The target is a cytosine-specific methyltransferase, an enzyme that methylates DNA. The site is a largely hydrophobic surface formed by a helix, several strands and neighbouring loops.

Target sequence: MQPMQVTSPDAKCRVQKKKEGEKMVKLLSLFSGIGAFEKALTNLGIPFDLVAYCEFDKYASKAYSAIHNVPESMNLGDITKVDEKTLPQNIDLVTYGFPCQPFSQAGKQEGFEDSKGRGNLFFDALRVIQHCQPKIAIAENVKNLTSPRFKNEFATVLQCLTDAGYNNYWKVLDAKDYDLAQHRERVIVVSIRKDIDTGRFEFPKPVKLLKCLYDYLESEVDEKYYIPDEKAKALISQLKEKMISNAIRVGGGTVQ

Starting design, a three-helix minibinder of 63 residues: MKRKKDIYSRILVAIFANQLGPNSPELKKILRQFVKAAYDLDDEDEDEIDEYVEEWKEVLGLS

All structures and binding changes here are computed, not measured in a laboratory. Replacements are always in the binder.

## Mutant 1

Binder Asp6 grazes target Ala40 and Tyr178, while Glu26, in binder helix 2, has no lasting contact. What does removing both charges with D6L+E26Q do?

Result: A predicted gain, and this mutant becomes the running best. The binder shifts, but neither new side chain settles against the target, so direct contacts do not explain the gain.

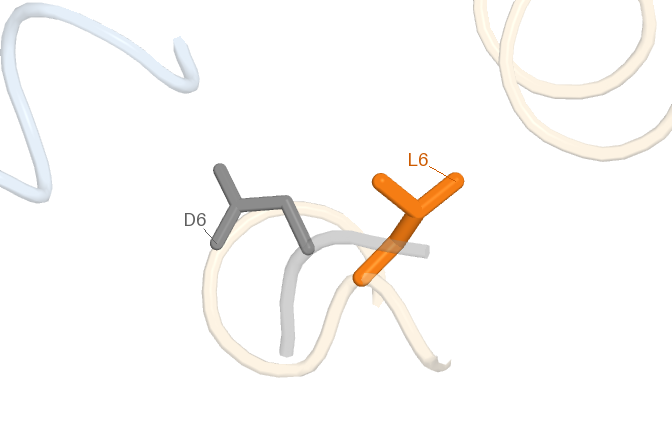
D6L, with the old binder overlaid on the new pose; old side chains are gray, new ones orange and target residues blue, though none is near enough to draw here. In every panel, a dashed line is a polar contact in that particular model; the text counts only contacts that most of the models share.

## Mutant 2

Binder Val13 (helix 1) and Gln33 (helix 2) rest against target Leu44; binder Tyr39 has no stable partner. How does V13L+Q33V+Y39E fare?

Result: Predicted affinity is far lower. Binder Leu13 and Val33 still reach Leu44, but the pose moves and binder Ile11 leaves target Phe37, which may contribute to the loss.

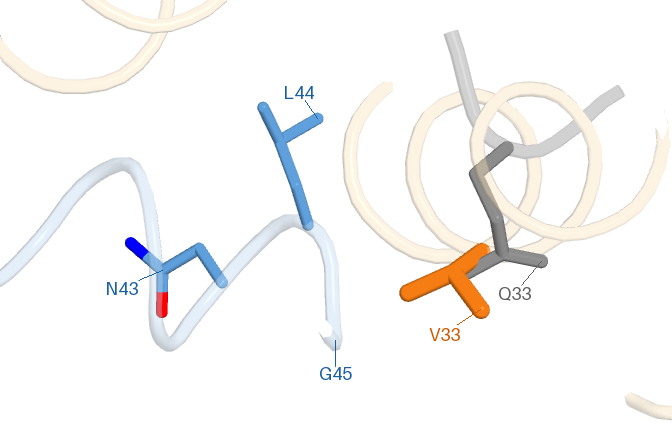
Q33V beside target Asn43, Leu44 and Gly45.

## Mutant 3

Tyr8, in binder helix 1, lies against target Ala36 and Phe37 and hydrogen-bonds to Glu140. In helix 2, binder Ile30 touches target Leu44 and Ile46, while binder Lys29 is free. What follows from Y8R+K29E+I30E?

Result: A large predicted loss. The binder cannot be placed reliably, so its contacts are unknown. Putting charges at two packing positions is a plausible cause.

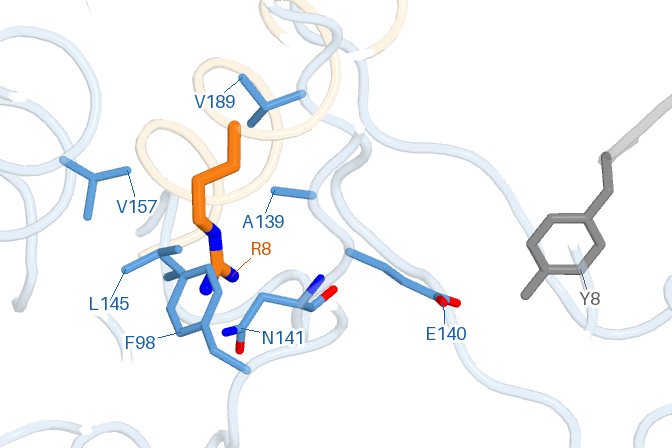
Y8R overlaid on the earlier pose, with target Phe98, Ala139, Glu140 and Asn141.

## Mutant 4

Binder Met1 makes a backbone hydrogen bond to target Glu218. Leu12, in binder helix 1, nestles among target Phe37, Ala40, Leu41 and Leu44. Does M1A+L12F help or hurt?

Result: It is predicted to impair binding. The hydrogen bond goes, and the new ring trades target Leu44 for Leu93 and Ile138. Binder Ile11 loses target Phe37, perhaps because the ring displaces the helix.

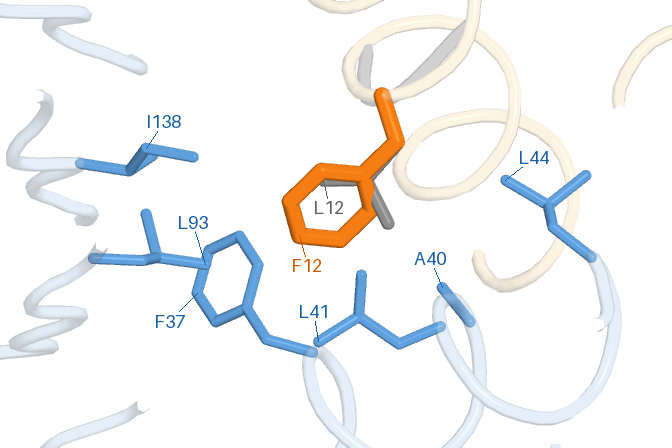
L12F among target Phe37, Leu44, Leu93 and Ile138, with the old binder overlaid on the new pose.

## Mutant 5

Binder Tyr8 hydrogen-bonds to target Glu140, whereas binder Tyr39 holds nothing steadily. What should we expect of Y8F+Y39M?

Result: The modelled interface deteriorates. Binder Met39 finds target Cys212, but binder Phe8 loses Glu140, and binder Ile11 and Leu12 slip off target Phe37. The missing hydroxyl may normally help position helix 1.

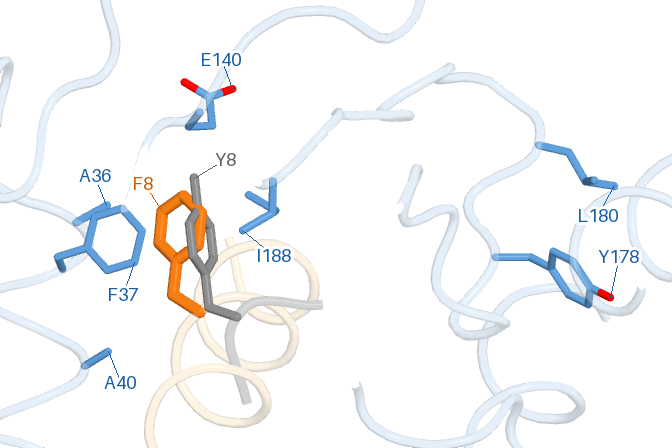
Y8F near target Ala36, Phe37 and Glu140.

## Mutant 6

In helix 3, binder Glu55 brushes target Leu210 and binder Trp56 leans on target Val207. What if they change along with Tyr8, the partner of target Glu140, in Y8L+E55V+W56V?

Result: This mutant underperforms badly in silico. Binder Leu8 cannot hydrogen-bond to Glu140, and binder Val56 only skims Leu210. Binder Arg10 gains a bond to the backbone of target Lys205, but lost packing at target Phe37 and Pro204 probably adds to the damage.

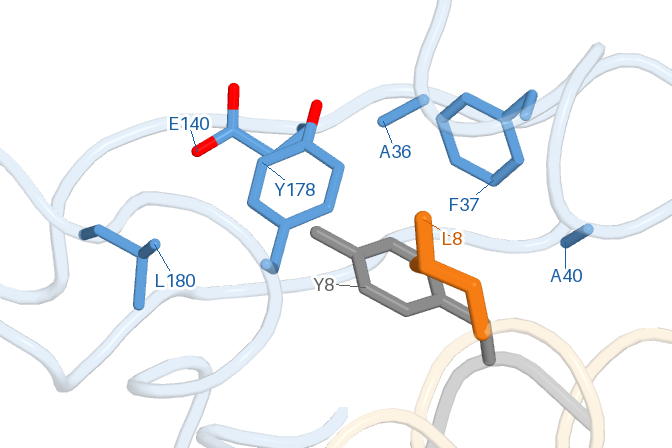
Y8L near target Ala36, Phe37 and Glu140.

## Mutant 7

Binder Tyr39 lacks a regular contact, and binder Glu55 scarcely reaches target Leu210. Does Y39H+E55K matter?

Result: Predicted affinity is lower. Neither new residue engages the target, yet the binder moves and its Ile11 loses target Phe37. The contacts do not reveal why.

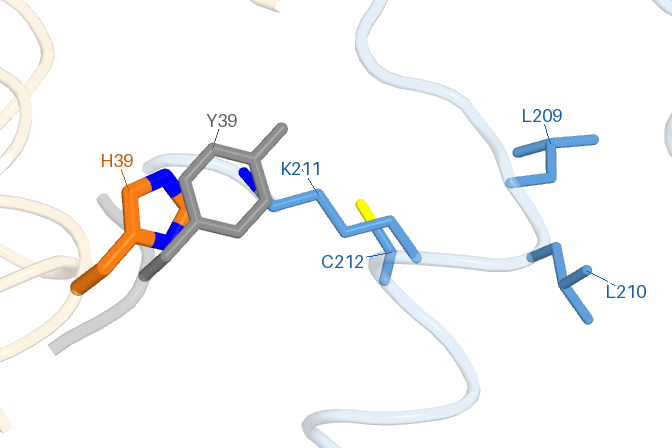
Y39H with target Leu209, Leu210, Lys211 and Cys212.

## Mutant 8

Binder Arg3 skims target Leu210 and Lys211, binder Ile11 sits against target Phe37, Leu173 and Ile188, and binder Gln33 meets target Leu44. What comes of R3G+I11L+Q33K?

Result: A predicted loss. Binder Gly3 is unengaged, binder Lys33 adds target Gly45, and binder Leu11 swaps target Leu173 for Phe203. Binder Ala14 also leaves target Pro204. Leucine's different branching may fit less well, though its effect is not isolated.

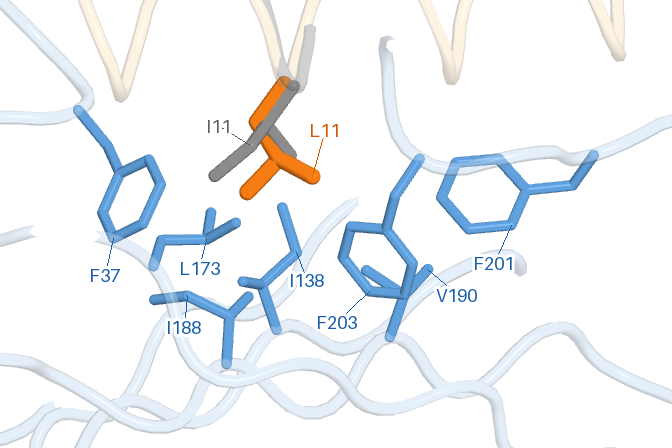
I11L among target Phe37, Leu173, Ile188 and Phe203.

## Mutant 9

Take binder Arg3, Tyr8 and Gln33, beside target Leu210, Glu140 and Leu44 respectively. How does the more hydrophobic R3F+Y8F+Q33L compare?

Result: The modelled interface deteriorates sharply. Binder Phe3 reaches target Ala175, Arg184 and Arg186, but binder Phe8 touches Glu140 without a hydrogen bond. Binder Ile11 and Ile30 lose target Phe37 and Leu44 respectively. The new packing apparently cannot compensate.

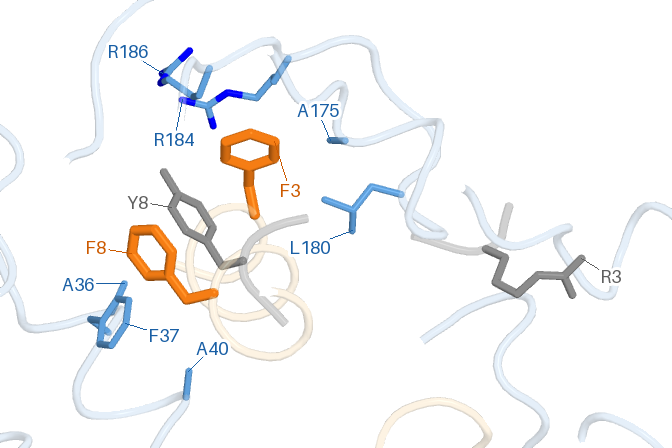
Y8F and R3F with target Phe37, Ala175, Arg184 and Arg186.

## Mutant 10

Binder Tyr8 bonds to target Glu140, and binder Trp56 covers target Val207. Where does Y8E+W56L lead?

Result: To a large predicted loss. Binder Glu8 keeps target Ala36 and Phe37 but lies close to Glu140, which probably repels it. The smaller binder Leu56 makes no lasting contact.

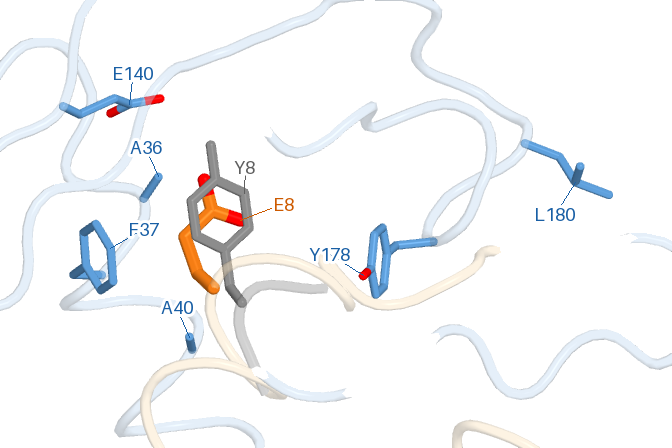
Y8E near target Ala36, Phe37 and Glu140.

## Mutant 11

Binder Leu12 lies on the target helix from Phe37 to Leu44, while binder Tyr52, in helix 3, has no steady partner in the running best. What about L12M+Y52F?

Result: It underperforms in silico. Binder Phe52 stays free; binder Met12 leaves target Ala40 and extends to Leu93 and Ile138. As with L12F, binder Ile11 loses target Phe37, suggesting that a longer reach here unseats helix 1.

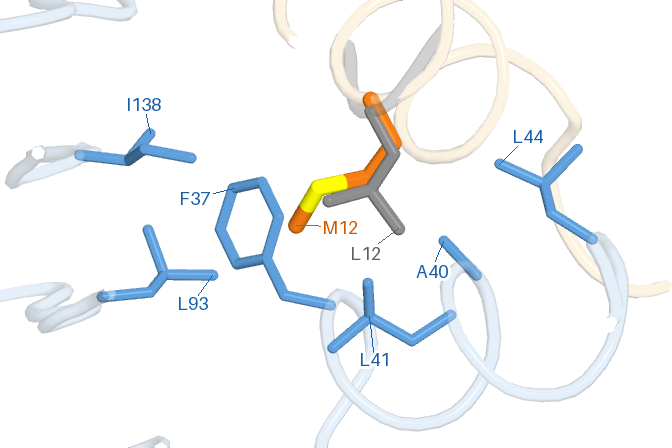
L12M among target Phe37, Ala40, Leu93 and Ile138, with the old binder overlaid on the new pose.

## Mutant 12

Binder Gln33 touches target Leu44, and binder Tyr52 is unengaged. Which way does Q33R+Y52Q go?

Result: Predicted binding is essentially unchanged, so the running best stays. Binder Arg33 keeps Leu44, adds target Gly45 and hydrogen-bonds to the backbone of target Asn43; binder Gln52 remains free. Competition from water may make the new bond worth little.

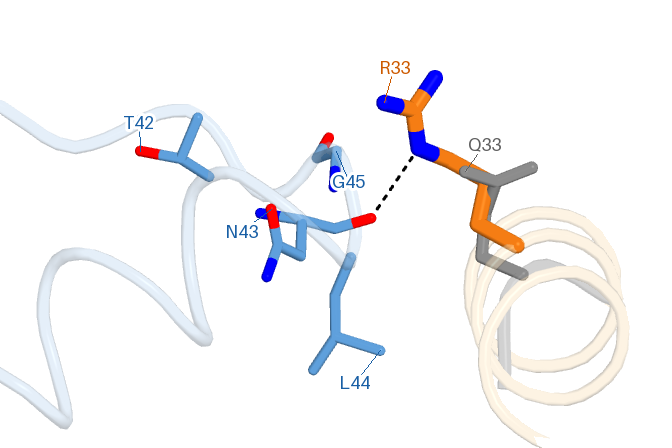
Q33R beside target Thr42, Asn43, Leu44 and Gly45.

## Mutant 13

Late in helix 1, binder Phe16 contacts target Val25 and Ile46, binder Asn18 hydrogen-bonds to target Thr198 and the Phe201 backbone, and binder Gln19 touches target Ile136. What does F16N+N18D+Q19D do?

Result: It is predicted to impair binding severely, and no trustworthy placement emerges. Removing an aromatic ring while bringing acids to a hydrophobic surface is the likely cost.

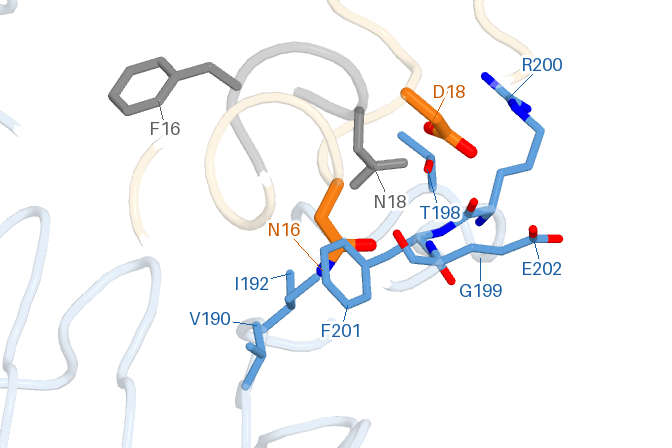
N18D and F16N overlaid on the earlier pose, with target Val190, Ile192, Thr198 and Phe201.

## Mutant 14

Along helix 1, binder Ile7 touches target Leu173 and Tyr178, binder Ser9 meets target Leu44, and binder Ile15 contacts target Ile136, Ile138, Val190 and Phe201. How does I7M+S9E+I15V fare?

Result: The modelled interface improves, making this the running best. Binder Met7 lies against target Leu173, Ala175 and Arg186. Binder Glu9 touches target Ala40 and Leu44 and hydrogen-bonds to Asn43. Binder Val15 keeps only target Ile136 and Phe201, while binder Ile11 gains target Ile138. The helix may seat better, but no single replacement can take the credit.

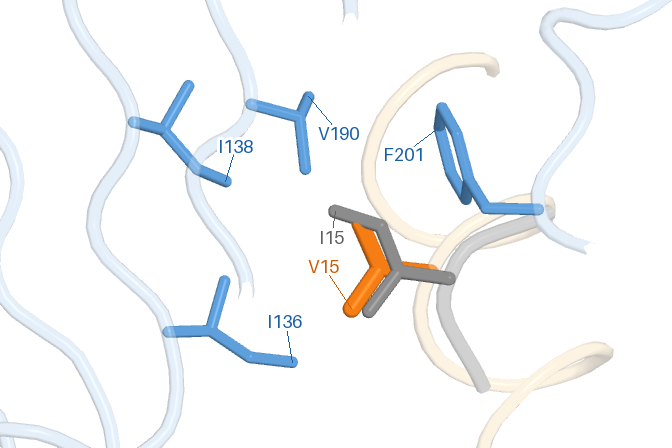
I15V among target Ile136, Ile138, Val190 and Phe201.

## Mutant 15

In the new running best, binder loop residue Lys5 grazes target Asp174, binder Asn18 rests on target Phe201, and binder Glu51 is free. What follows from K5I+N18V+E51L?

Result: Predicted affinity is much lower. Binder Ile5 finds target Ala36, Lys39 and Ala40, binder Val18 adds target Arg200, and binder Leu51 stays free. However, binder Tyr8 loses its hydrogen bond and binder Ile11 leaves target Phe37 and Ile138. The added contacts may pull the helix out of place.

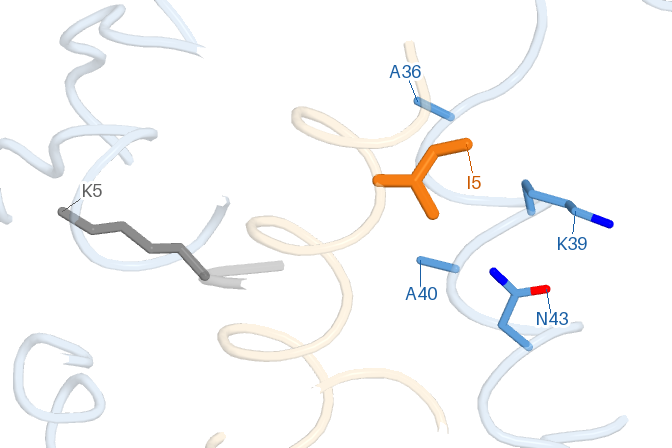
K5I near target Ala36, Lys39, Ala40 and Asn43, with the old binder overlaid on the new pose.

## Mutant 16

Binder Tyr8 bonds to target Glu140 in the running best, and binder Arg10 just reaches target Pro204. What is the effect of Y8E+R10M?

Result: A predicted loss. Binder Met10 settles against target Tyr178 and Pro204, while binder Glu8 keeps target Ala36 and Phe37 but not Glu140. Losing the ring and its hydrogen bond probably outweighs the new packing.

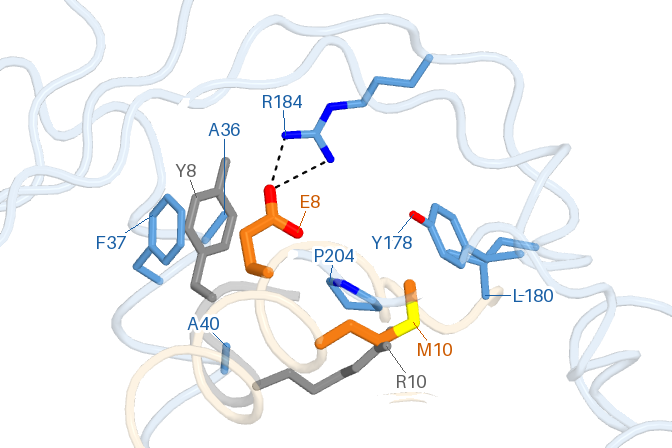
Y8E and R10M with target Ala36, Phe37, Tyr178 and Pro204.

## What the predictions favor

The best design overall is mutant 14, carrying D6L+E26Q and I7M+S9E+I15V. It outperforms the start in silico, and its interface is modelled with confidence.

Final sequence: MKRKKLMYERILVAVFANQLGPNSPQLKKILRQFVKAAYDLDDEDEDEIDEYVEEWKEVLGLS

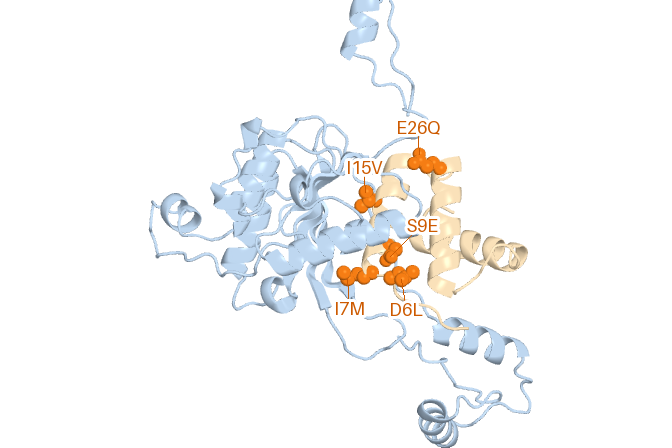
The final complex, with the target pale blue, the binder pale orange and side chains that differ from the start as orange spheres.

The predictions favor an interface carried by binder helix 1. Position 8 appears to need tyrosine, with a ring for target Ala36 and Phe37 and a hydroxyl for Glu140. Every mutant replacing it fares worse, although none changes it alone. Branched aliphatic residues, binder Ile11 and Leu12, suit the surface around target Phe37, and binder Ala14, Val15 and Phe16 extend the hydrophobic face. Flexible Met7 and hydrogen-bonding Glu9 in the binder are favored as a set with Val15. In support, binder Ile30 and Phe34 cover target Leu44, and bulky binder Trp56 covers target Pro204 and Val207.

The predictions disfavor charges at binder positions 8 and 30, a polar, acidic end to helix 1, and longer side chains at position 12. They also argue against extra hydrophobic contacts at the edge when these cost the binder its hold on target Phe37 and Glu140.